User: An aspartate juts from an acidic loop of my target, the protein component of ribonuclease P from Pseudomonadota. How does this antibody Fv meet it?

Target: MVISKKIYHSSYSSIFFDDDSPDLKLKIVVKKKDYSLAVQRNKIKRWIREIFNKNLLNNGYVVVVRSGFLETGFKNISSDFQTALDNFVKGR

Starting Fv: VH: QVQLVESGGGLVKPGGSLRLSCAASGFTFSSYAMSWVRQAPGKGLEWVGRIRREANGSTTDYAAPVKGRFTFSRDDSKNTLYLQMSSLKTEDTALYYCTTELSLLELSPDSPQYWGQGTLVTVSS VL: DIQMTQSPSSLSASVGDRVTITCRASQSVYELLNWYQQKPGKAPKFLIYALEGPQGGVPSRFRGSGSGTDFTLTISSLQPEDFATYYCQQFFVLPYTFGQGTKVEIK

Predicted structure:
Amino acid sequence: MVISKKIYHSSYSSIFFDDDSPDLKLKIVVKKKDYSLAVQRNKIKRWIREIFNKNLLNNGYVVVVRSGFLETGFKNISSDFQTALDNFVKGR
Amino acid sequence: QVQLVESGGGLVKPGGSLRLSCAASGFTFSSYAMSWVRQAPGKGLEWVGRIRREANGSTTDYAAPVKGRFTFSRDDSKNTLYLQMSSLKTEDTALYYCTTELSLLELSPDSPQYWGQGTLVTVSS
Amino acid sequence: DIQMTQSPSSLSASVGDRVTITCRASQSVYELLNWYQQKPGKAPKFLIYALEGPQGGVPSRFRGSGSGTDFTLTISSLQPEDFATYYCQQFFVLPYTFGQGTKVEIK
Repeated sequence: MVISKKIYHSSYSSIFFDDDSPDLKLKIVVKKKDYSLAVQRNKIKRWIREIFNKNLLNNGYVVVVRSGFLETGFKNISSDFQTALDNFVKGR
Repeated sequence: QVQLVESGGGLVKPGGSLRLSCAASGFTFSSYAMSWVRQAPGKGLEWVGRIRREANGSTTDYAAPVKGRFTFSRDDSKNTLYLQMSSLKTEDTALYYCTTELSLLELSPDSPQYWGQGTLVTVSS
Repeated sequence: DIQMTQSPSSLSASVGDRVTITCRASQSVYELLNWYQQKPGKAPKFLIYALEGPQGGVPSRFRGSGSGTDFTLTISSLQPEDFATYYCQQFFVLPYTFGQGTKVEIK
């Protein structure tokens, strides 16, 4: 069977990989219903881009953000994402 | 304007073979994975399989009922998707749609999934 | 395979009614679910992608909601052109299965 698209899932976020379009740039989905202020959404995107840039991962990924993301904090999110991304990259 | 036009449907006896074609225009065919979806008369939609881009090795995946009997291929120089059917059964009777395949990164409010109008395959003795 | 179960299989409604159709997955498909509208003799029309919302040109009366296993398509005020069969489809894992459809008919 093909490897699962899901890399990471929690109450505040999910990470997917699109093996059909691995050359396309990282997509970050943050809905206004979860974060109504543009400054919040831009902050979330900066945090996610920083985590992915640190890992030299730019293409093929989709990050879905839910409520509780900012409240979880950058340090905790970075740790959660790092563990999941390491496992996914090793298993490829 | 995007178009997907299926052809090659017809009446065939059980155990027979048939080749369907899907001619694409209005978009960069080589940039898309492609799919076939079928609909038996009066019934719902059933995903048949997919063929990935040449950049992904043109690999295929099939639904279990057709695996080993159906073969997808593509010719990007002709903007054409093919479905070779063999060992046809009466339960293969359906309208066969050509579609662009679903992709997390390709789908957006401005980039929908495209569908043809279908070609009818009837498998009957 | 992930089974997609739609409820109801059919319904009768009047113009102006609020219509709700549900789709349940046998396991989580996260947000990787689509809704389609199909009128008799026509190809299905891609309507809503649960992750990113309705396609351009889809009337605002159509709204999708849900994530995981339970999804809802709502038509807030049914119009004559909305009488059709509606399908959900998951694309989390192969094979990309459809629900059995919900036929919306004129009462």

Expert: All structures here are models, so every effect on binding is a prediction rather than a measurement. H: and L: mark the binder's heavy and light chains, target residues have no prefix, and numbering is sequential along each chain.

That aspartate, Asp20, forms salt bridges with H:Arg50 and H:Arg52. CDR-H3 lies between Asp18 and Lys27, while the light chain covers Lys5, Phe16 and nearby strands. This design is the first baseline, the best so far against which each mutant is compared.

User: Does aspartate in place of H:Ser103, with phenylalanine in place of L:Tyr30, impair binding?

Expert: Yes, predicted binding is severely impaired. In the baseline, H:Ser103 hydrogen-bonds to Asp18 and Ser21, and L:Tyr30 rests against Lys6, His9 and Phe16. The mutant has no reliable placement on the target. A carboxylate beside Asp18 could be repelled, but this pair cannot separate that effect from the loss of tyrosine's hydroxyl.

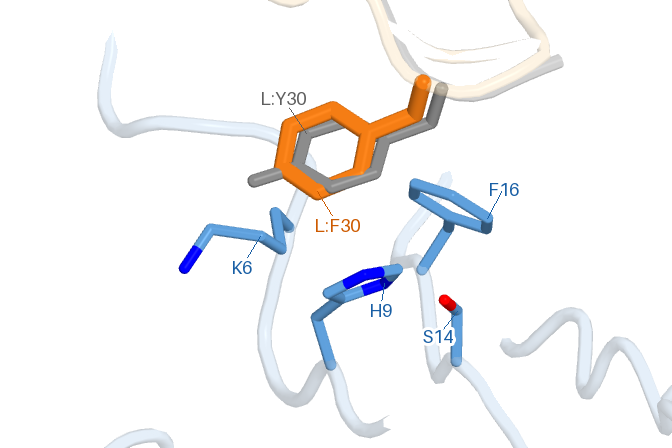
Phenylalanine in place of L:Tyr30, overlaid on the baseline pose near Lys6, His9 and Phe16, with the old side chain gray, the new orange and target residues blue. In every panel, a dashed line is a polar contact in that particular model; the text goes by what most predictions agree on, which may be fewer bonds.

User: With isoleucine in place of H:Ala33 and methionine in place of H:Leu107, does the mutant hold on as well as before?

Expert: Yes, and even better in the prediction, so it becomes the baseline. In CDR-H1, isoleucine reaches Asp20, where alanine makes no lasting contact. H:Met107 keeps leucine's backbone hydrogen bond to Lys27. H:Arg53 trades a salt bridge with Asp23 for a hydrogen bond to Ser21, and H:Leu105 gains a backbone bond to Lys27. A snugger fit may help, though neither edit can be credited alone.

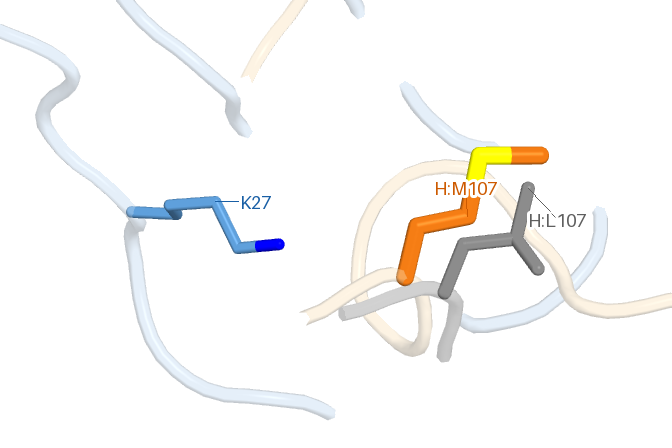
Methionine in place of H:Leu107, beside Lys27.

User: Would glutamate in place of L:Phe92 hurt how the binder sticks?

Expert: No, it should help, according to the model, and it is carried forward. In CDR-L3, phenylalanine leans on Lys6, whereas glutamate hydrogen-bonds to Ser4 and the Lys5 backbone. L:Leu32 also settles against Lys5. A flexible, acidic side chain plausibly suits this lysine-rich stretch better than a rigid ring, although no salt bridge appears.

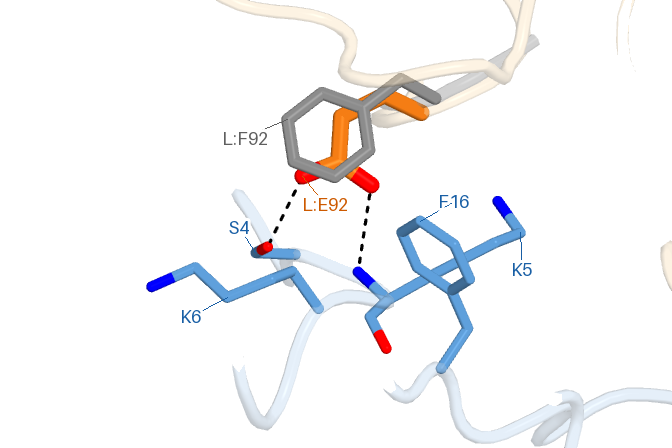
Glutamate in place of L:Phe92, with Ser4, Lys5, Lys6 and Phe16.

User: Does methionine in place of L:Glu92 impair binding?

Expert: No, predicted binding is left about intact, and the baseline keeps glutamate. Methionine gives up the Ser4 hydrogen bond but retains a backbone bond to Lys5 and lies along Lys5 and Lys6. L:Tyr30 gains a bond to Lys6. Negative charge therefore seems optional here, with packing able to compensate.

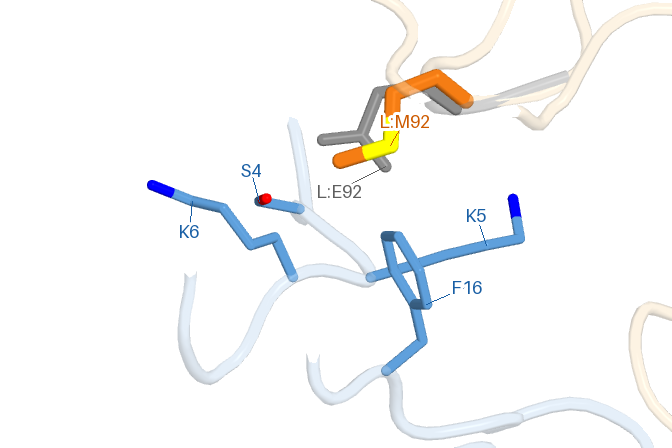
Methionine in place of L:Glu92, with Ser4, Lys5, Lys6 and Phe16.

User: Take lysine in place of H:Ile33, glutamine in place of H:Arg53, tryptophan in place of H:Leu105 and arginine in place of H:Met107. Does that mutant hold on as well?

Expert: No, it is predicted to hold on far less well. H:Lys33 adds a salt bridge to Asp20 and H:Arg107 keeps the backbone bond to Lys27, but H:Gln53 loses arginine's bonds to Asp20 and Ser21. Tryptophan touches more of the pocket around Leu24 and Val62, yet forfeits leucine's backbone bonds to Asp18 and Lys27. Its bulk may displace the loop, though any of these edits could contribute.

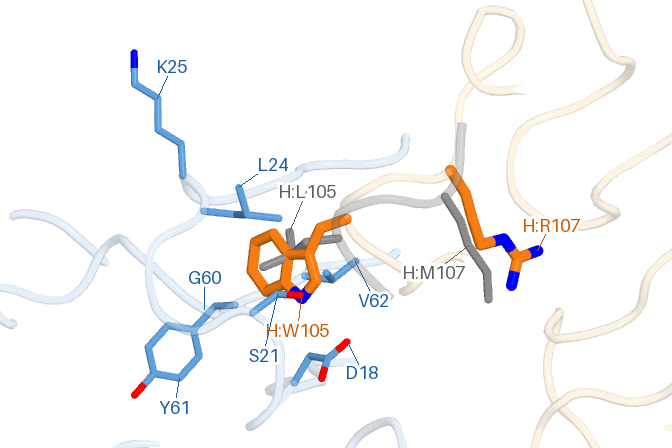
Tryptophan in place of H:Leu105 and arginine in place of H:Met107, with Asp18, Leu24, Tyr61 and Val62.

User: Would phenylalanine in place of H:Leu105, plus asparagine in place of H:Ser108, hurt?

Expert: Yes, it's predicted to hurt badly, so the baseline stands. Phenylalanine occupies leucine's pocket but, like tryptophan, loses the backbone bonds to Asp18 and Lys27. H:Ser108 only grazes Lys27, and asparagine finds no stable partner. CDR-H2 also loses hydrogen bonds to the acidic loop. A bulky hydrophobic ring again looks suspect, without being isolated.

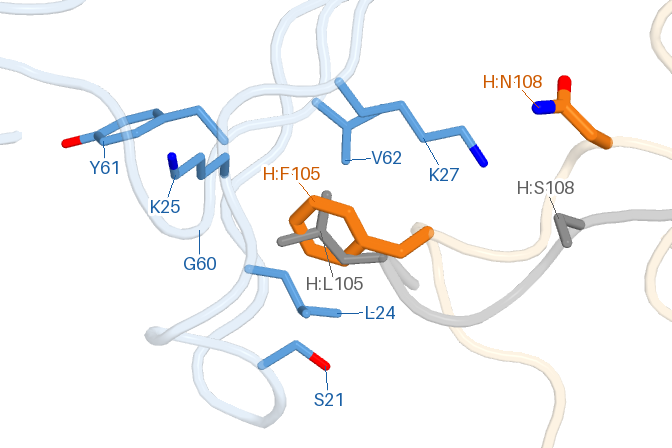
Phenylalanine in place of H:Leu105 and asparagine in place of H:Ser108, with Leu24, Lys27 and Val62.

User: Does aspartate in place of H:Ser103 impair binding by itself?

Expert: Yes, the predicted impairment is severe. Serine bonds to Asp18 and Ser21, whereas aspartate leaves the complex without a dependable pose. The likely cause is a negative charge, replacing a hydrogen-bond donor, close to Asp18 and Asp20. This edit could account for the first mutant's result, leaving the effect of L:Phe30 unknown.

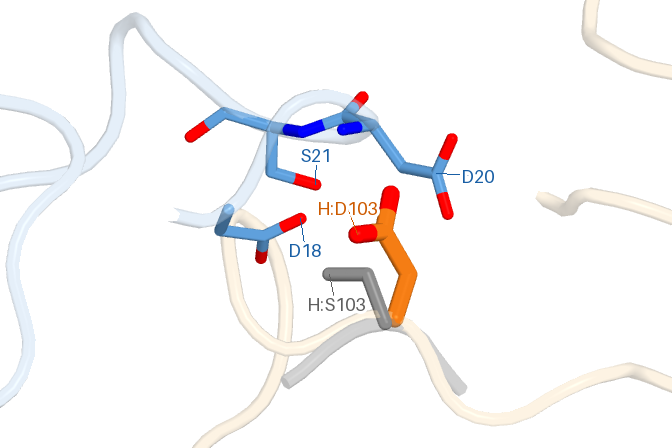
Aspartate in place of H:Ser103, overlaid on the baseline pose near Asp18, Asp20 and Ser21.

User: With histidine in place of H:Arg52 and glycine in place of L:Val93, does the mutant still hold on as well?

Expert: No, its predicted hold is much weaker, and the pose shifts. Arginine's salt bridge to Asp20 and bond to the Asp19 backbone disappear, as does valine's packing against Val2 and Ser4. Neither replacement makes a lasting contact. Histidine is shorter and mostly neutral, and glycine has no side chain, so both anchors may be weakened.

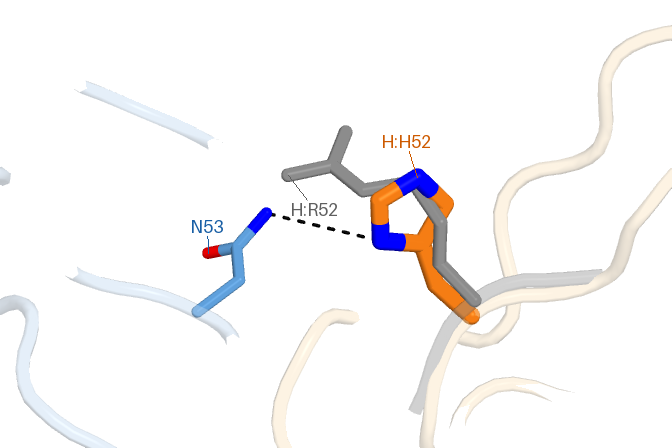
Histidine in place of H:Arg52, with the old binder overlaid on the new pose and the target's Asn53 drawn.

User: Would tyrosine in place of H:Ser103 and asparagine in place of L:Glu92 hurt?

Expert: Yes, they're predicted to hurt greatly, and neither is kept. No trustworthy pose emerges to show what replaces serine's bonds to Asp18 and Ser21, or glutamate's to Ser4 and Lys5. Tyrosine may be too large for serine's niche, but asparagine's share is unresolved.

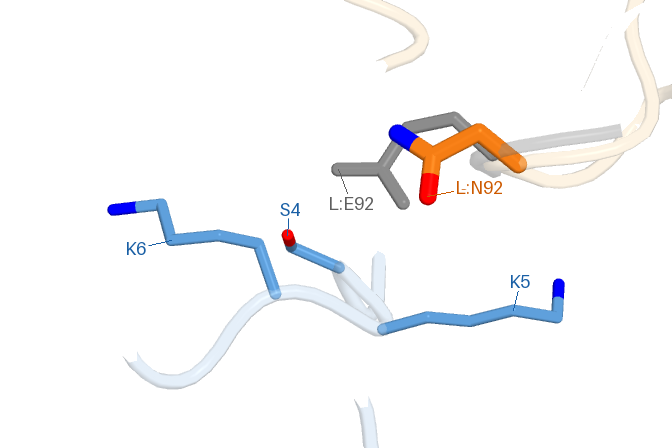
Asparagine in place of L:Glu92, overlaid on the baseline pose near Ser4, Lys5 and Lys6.

User: Consider tyrosine in place of H:Ser58, threonine in place of H:Ser103, histidine in place of H:Leu105 and valine in place of L:Glu52. Do they impair binding?

Expert: No, they improve predicted binding, and this mutant becomes the baseline. H:Thr103 preserves serine's hydrogen bonds and adds packing against Asp20 and Ser21. H:His105 keeps leucine's backbone bonds while adding hydrogen bonds to Asp18 and the backbones of Leu24, Lys25 and Tyr61. A compact polar ring seems well matched to a pocket lined with backbone groups.

L:Val52 gives up glutamate's salt bridge to Lys27 but still touches Val29, and neither residue at H:58 engages the target. The gain belongs to the edits as a set.

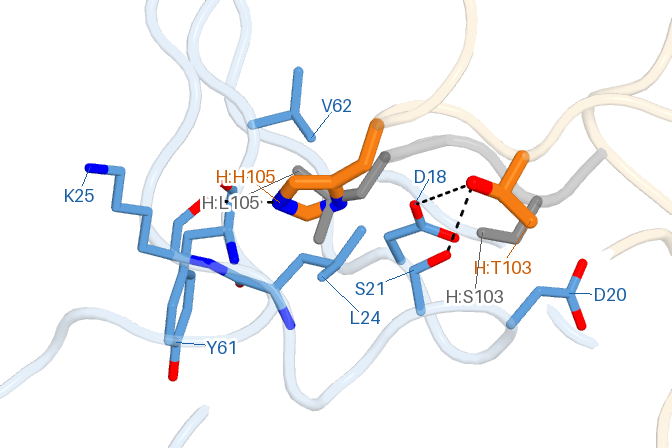
Histidine in place of H:Leu105 and threonine in place of H:Ser103, with Asp18, Asp20, Ser21, Leu24, Lys25 and Tyr61.

User: With isoleucine in place of L:Ala50, does the mutant hold on as well as before?

Expert: Yes, about as well in the model, and alanine stays. Both residues bond to Lys31 through their backbone in CDR-L2, so the extra bulk apparently adds little.

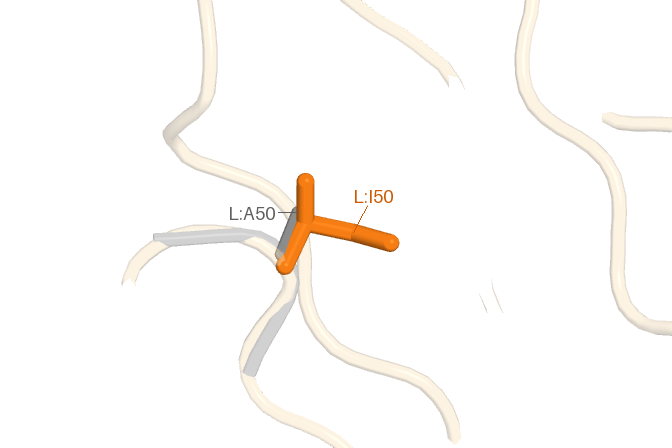
Isoleucine in place of L:Ala50, with no target residue close enough to be drawn.

User: Would threonine in place of H:Leu104 hurt?

Expert: Yes, it's predicted to hurt, so leucine stays. Threonine preserves the backbone bonds to Asp18 and Lys27 and touches Val62, but loses leucine's packing against Lys5 and Phe16. The shorter, more polar side chain probably covers that hydrophobic surface poorly.

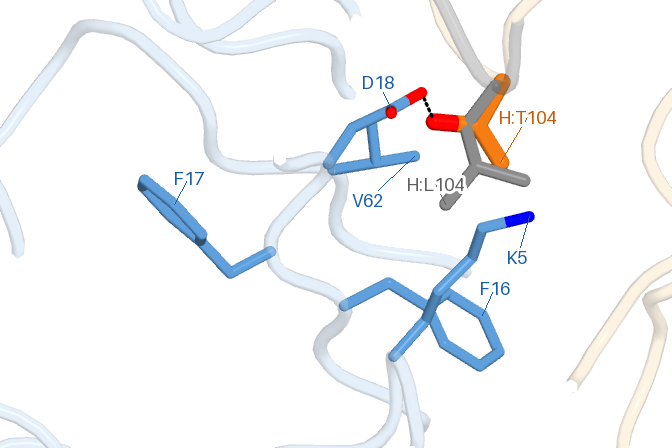
Threonine in place of H:Leu104, with Lys5, Phe16, Asp18 and Val62.

User: Take glutamine in place of H:Arg50, tyrosine in place of H:Leu104, proline in place of L:Leu32 and glycine in place of L:Leu51. Is binding impaired?

Expert: Yes, drastically in the prediction, with no credible placement on the target. In the baseline, H:Arg50 pairs with Asp20 and these leucines all touch Phe16. Removing that charge while reshaping the hydrophobic cluster may undermine both regions, but no single edit can be blamed.

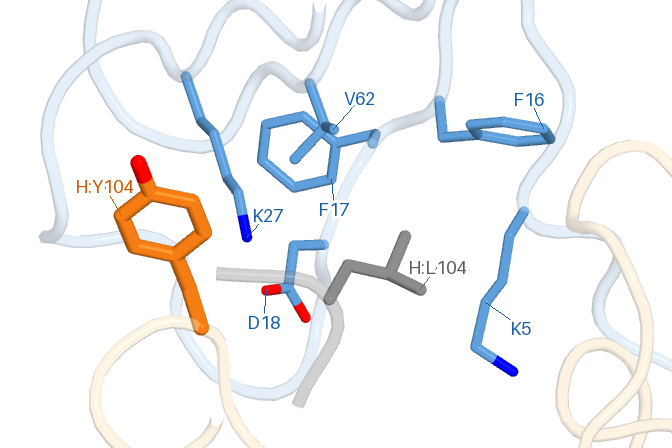
Tyrosine in place of H:Leu104, overlaid on the baseline pose near Lys5, Phe16, Asp18 and Lys27.

User: With serine in place of L:Gly53, does the mutant hold on as well?

Expert: Yes, roughly as well by prediction, and the baseline keeps glycine. Either residue only brushes Lys31. L:Leu51 loses its backbone bond to that lysine, which suggests the bond is dispensable.

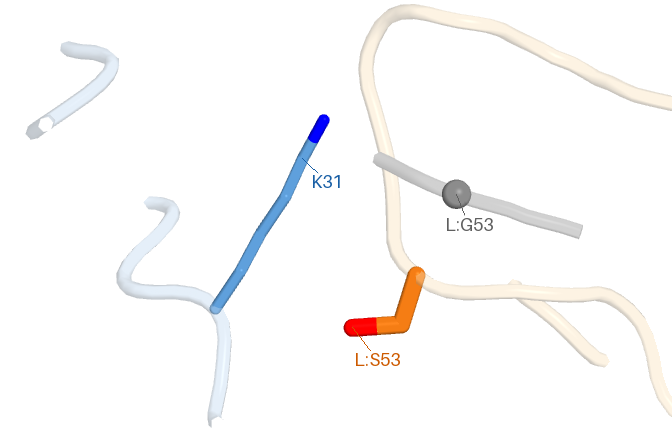
Serine in place of L:Gly53, beside Lys31.

User: Would lysine in place of L:Glu92, with glutamate in place of L:Tyr96, hurt?

Expert: Yes, it's predicted to hurt, and the baseline stands. L:Lys92 loses the bonds to Ser4 and Lys5 and merely skims Ile3. L:Glu96 loses tyrosine's hydrogen bond to Lys5 without forming a salt bridge. Repulsion between L:Lys92 and the target's lysines is plausible, but either edit could be responsible.

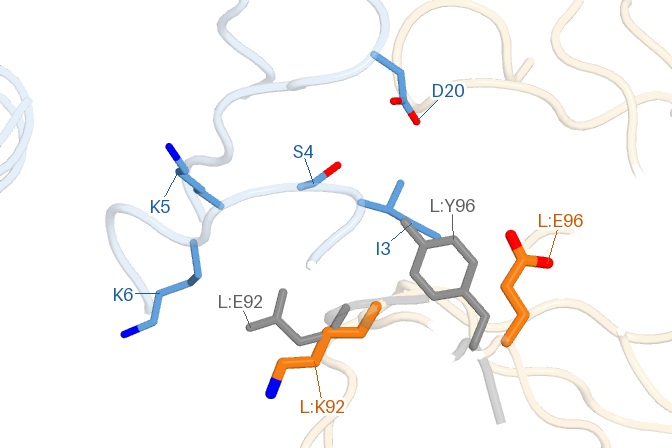
Lysine in place of L:Glu92 and glutamate in place of L:Tyr96, with Ile3, Ser4, Lys5, Lys6 and Asp20.

User: Which design is best overall, and what does this target want?

Expert: The current baseline, whose interface is confidently modelled, is predicted to bind far better than the start. It carries H:Ile33, H:Tyr58, H:Thr103, H:His105, H:Met107, L:Val52 and L:Glu92.

Its sequence: VH: QVQLVESGGGLVKPGGSLRLSCAASGFTFSSYIMSWVRQAPGKGLEWVGRIRREANGYTTDYAAPVKGRFTFSRDDSKNTLYLQMSSLKTEDTALYYCTTELTLHEMSPDSPQYWGQGTLVTVSS VL: DIQMTQSPSSLSASVGDRVTITCRASQSVYELLNWYQQKPGKAPKFLIYALVGPQGGVPSRFRGSGSGTDFTLTISSLQPEDFATYYCQQFEVLPYTFGQGTKVEIK

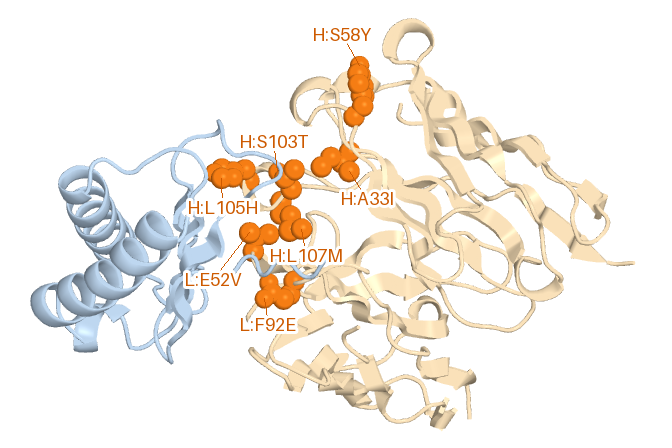
The whole final complex, with the target pale blue, the binder pale orange and side chains that differ from the start as orange spheres.

The predictions favor arginines at H:50, H:52 and H:53 around Asp20, and a small hydroxyl side chain at H:103. They favor histidine at H:105, with CDR-H3's backbone bonds to Asp18 and Lys27 intact. Phe16 suits hydrophobic cover from leucines at H:104, L:32 and L:51. Near Ser4 and Lys5, the preference is glutamate or methionine at L:92, alongside L:Val93 and L:Tyr96. Many of these preferences rest on combined edits.

The clearest things to avoid are aspartate at H:103 and a short polar side chain at H:104. Less certainly, the predictions disfavor tyrosine at H:103, bulky hydrophobic rings at H:105 and positive charge at L:92.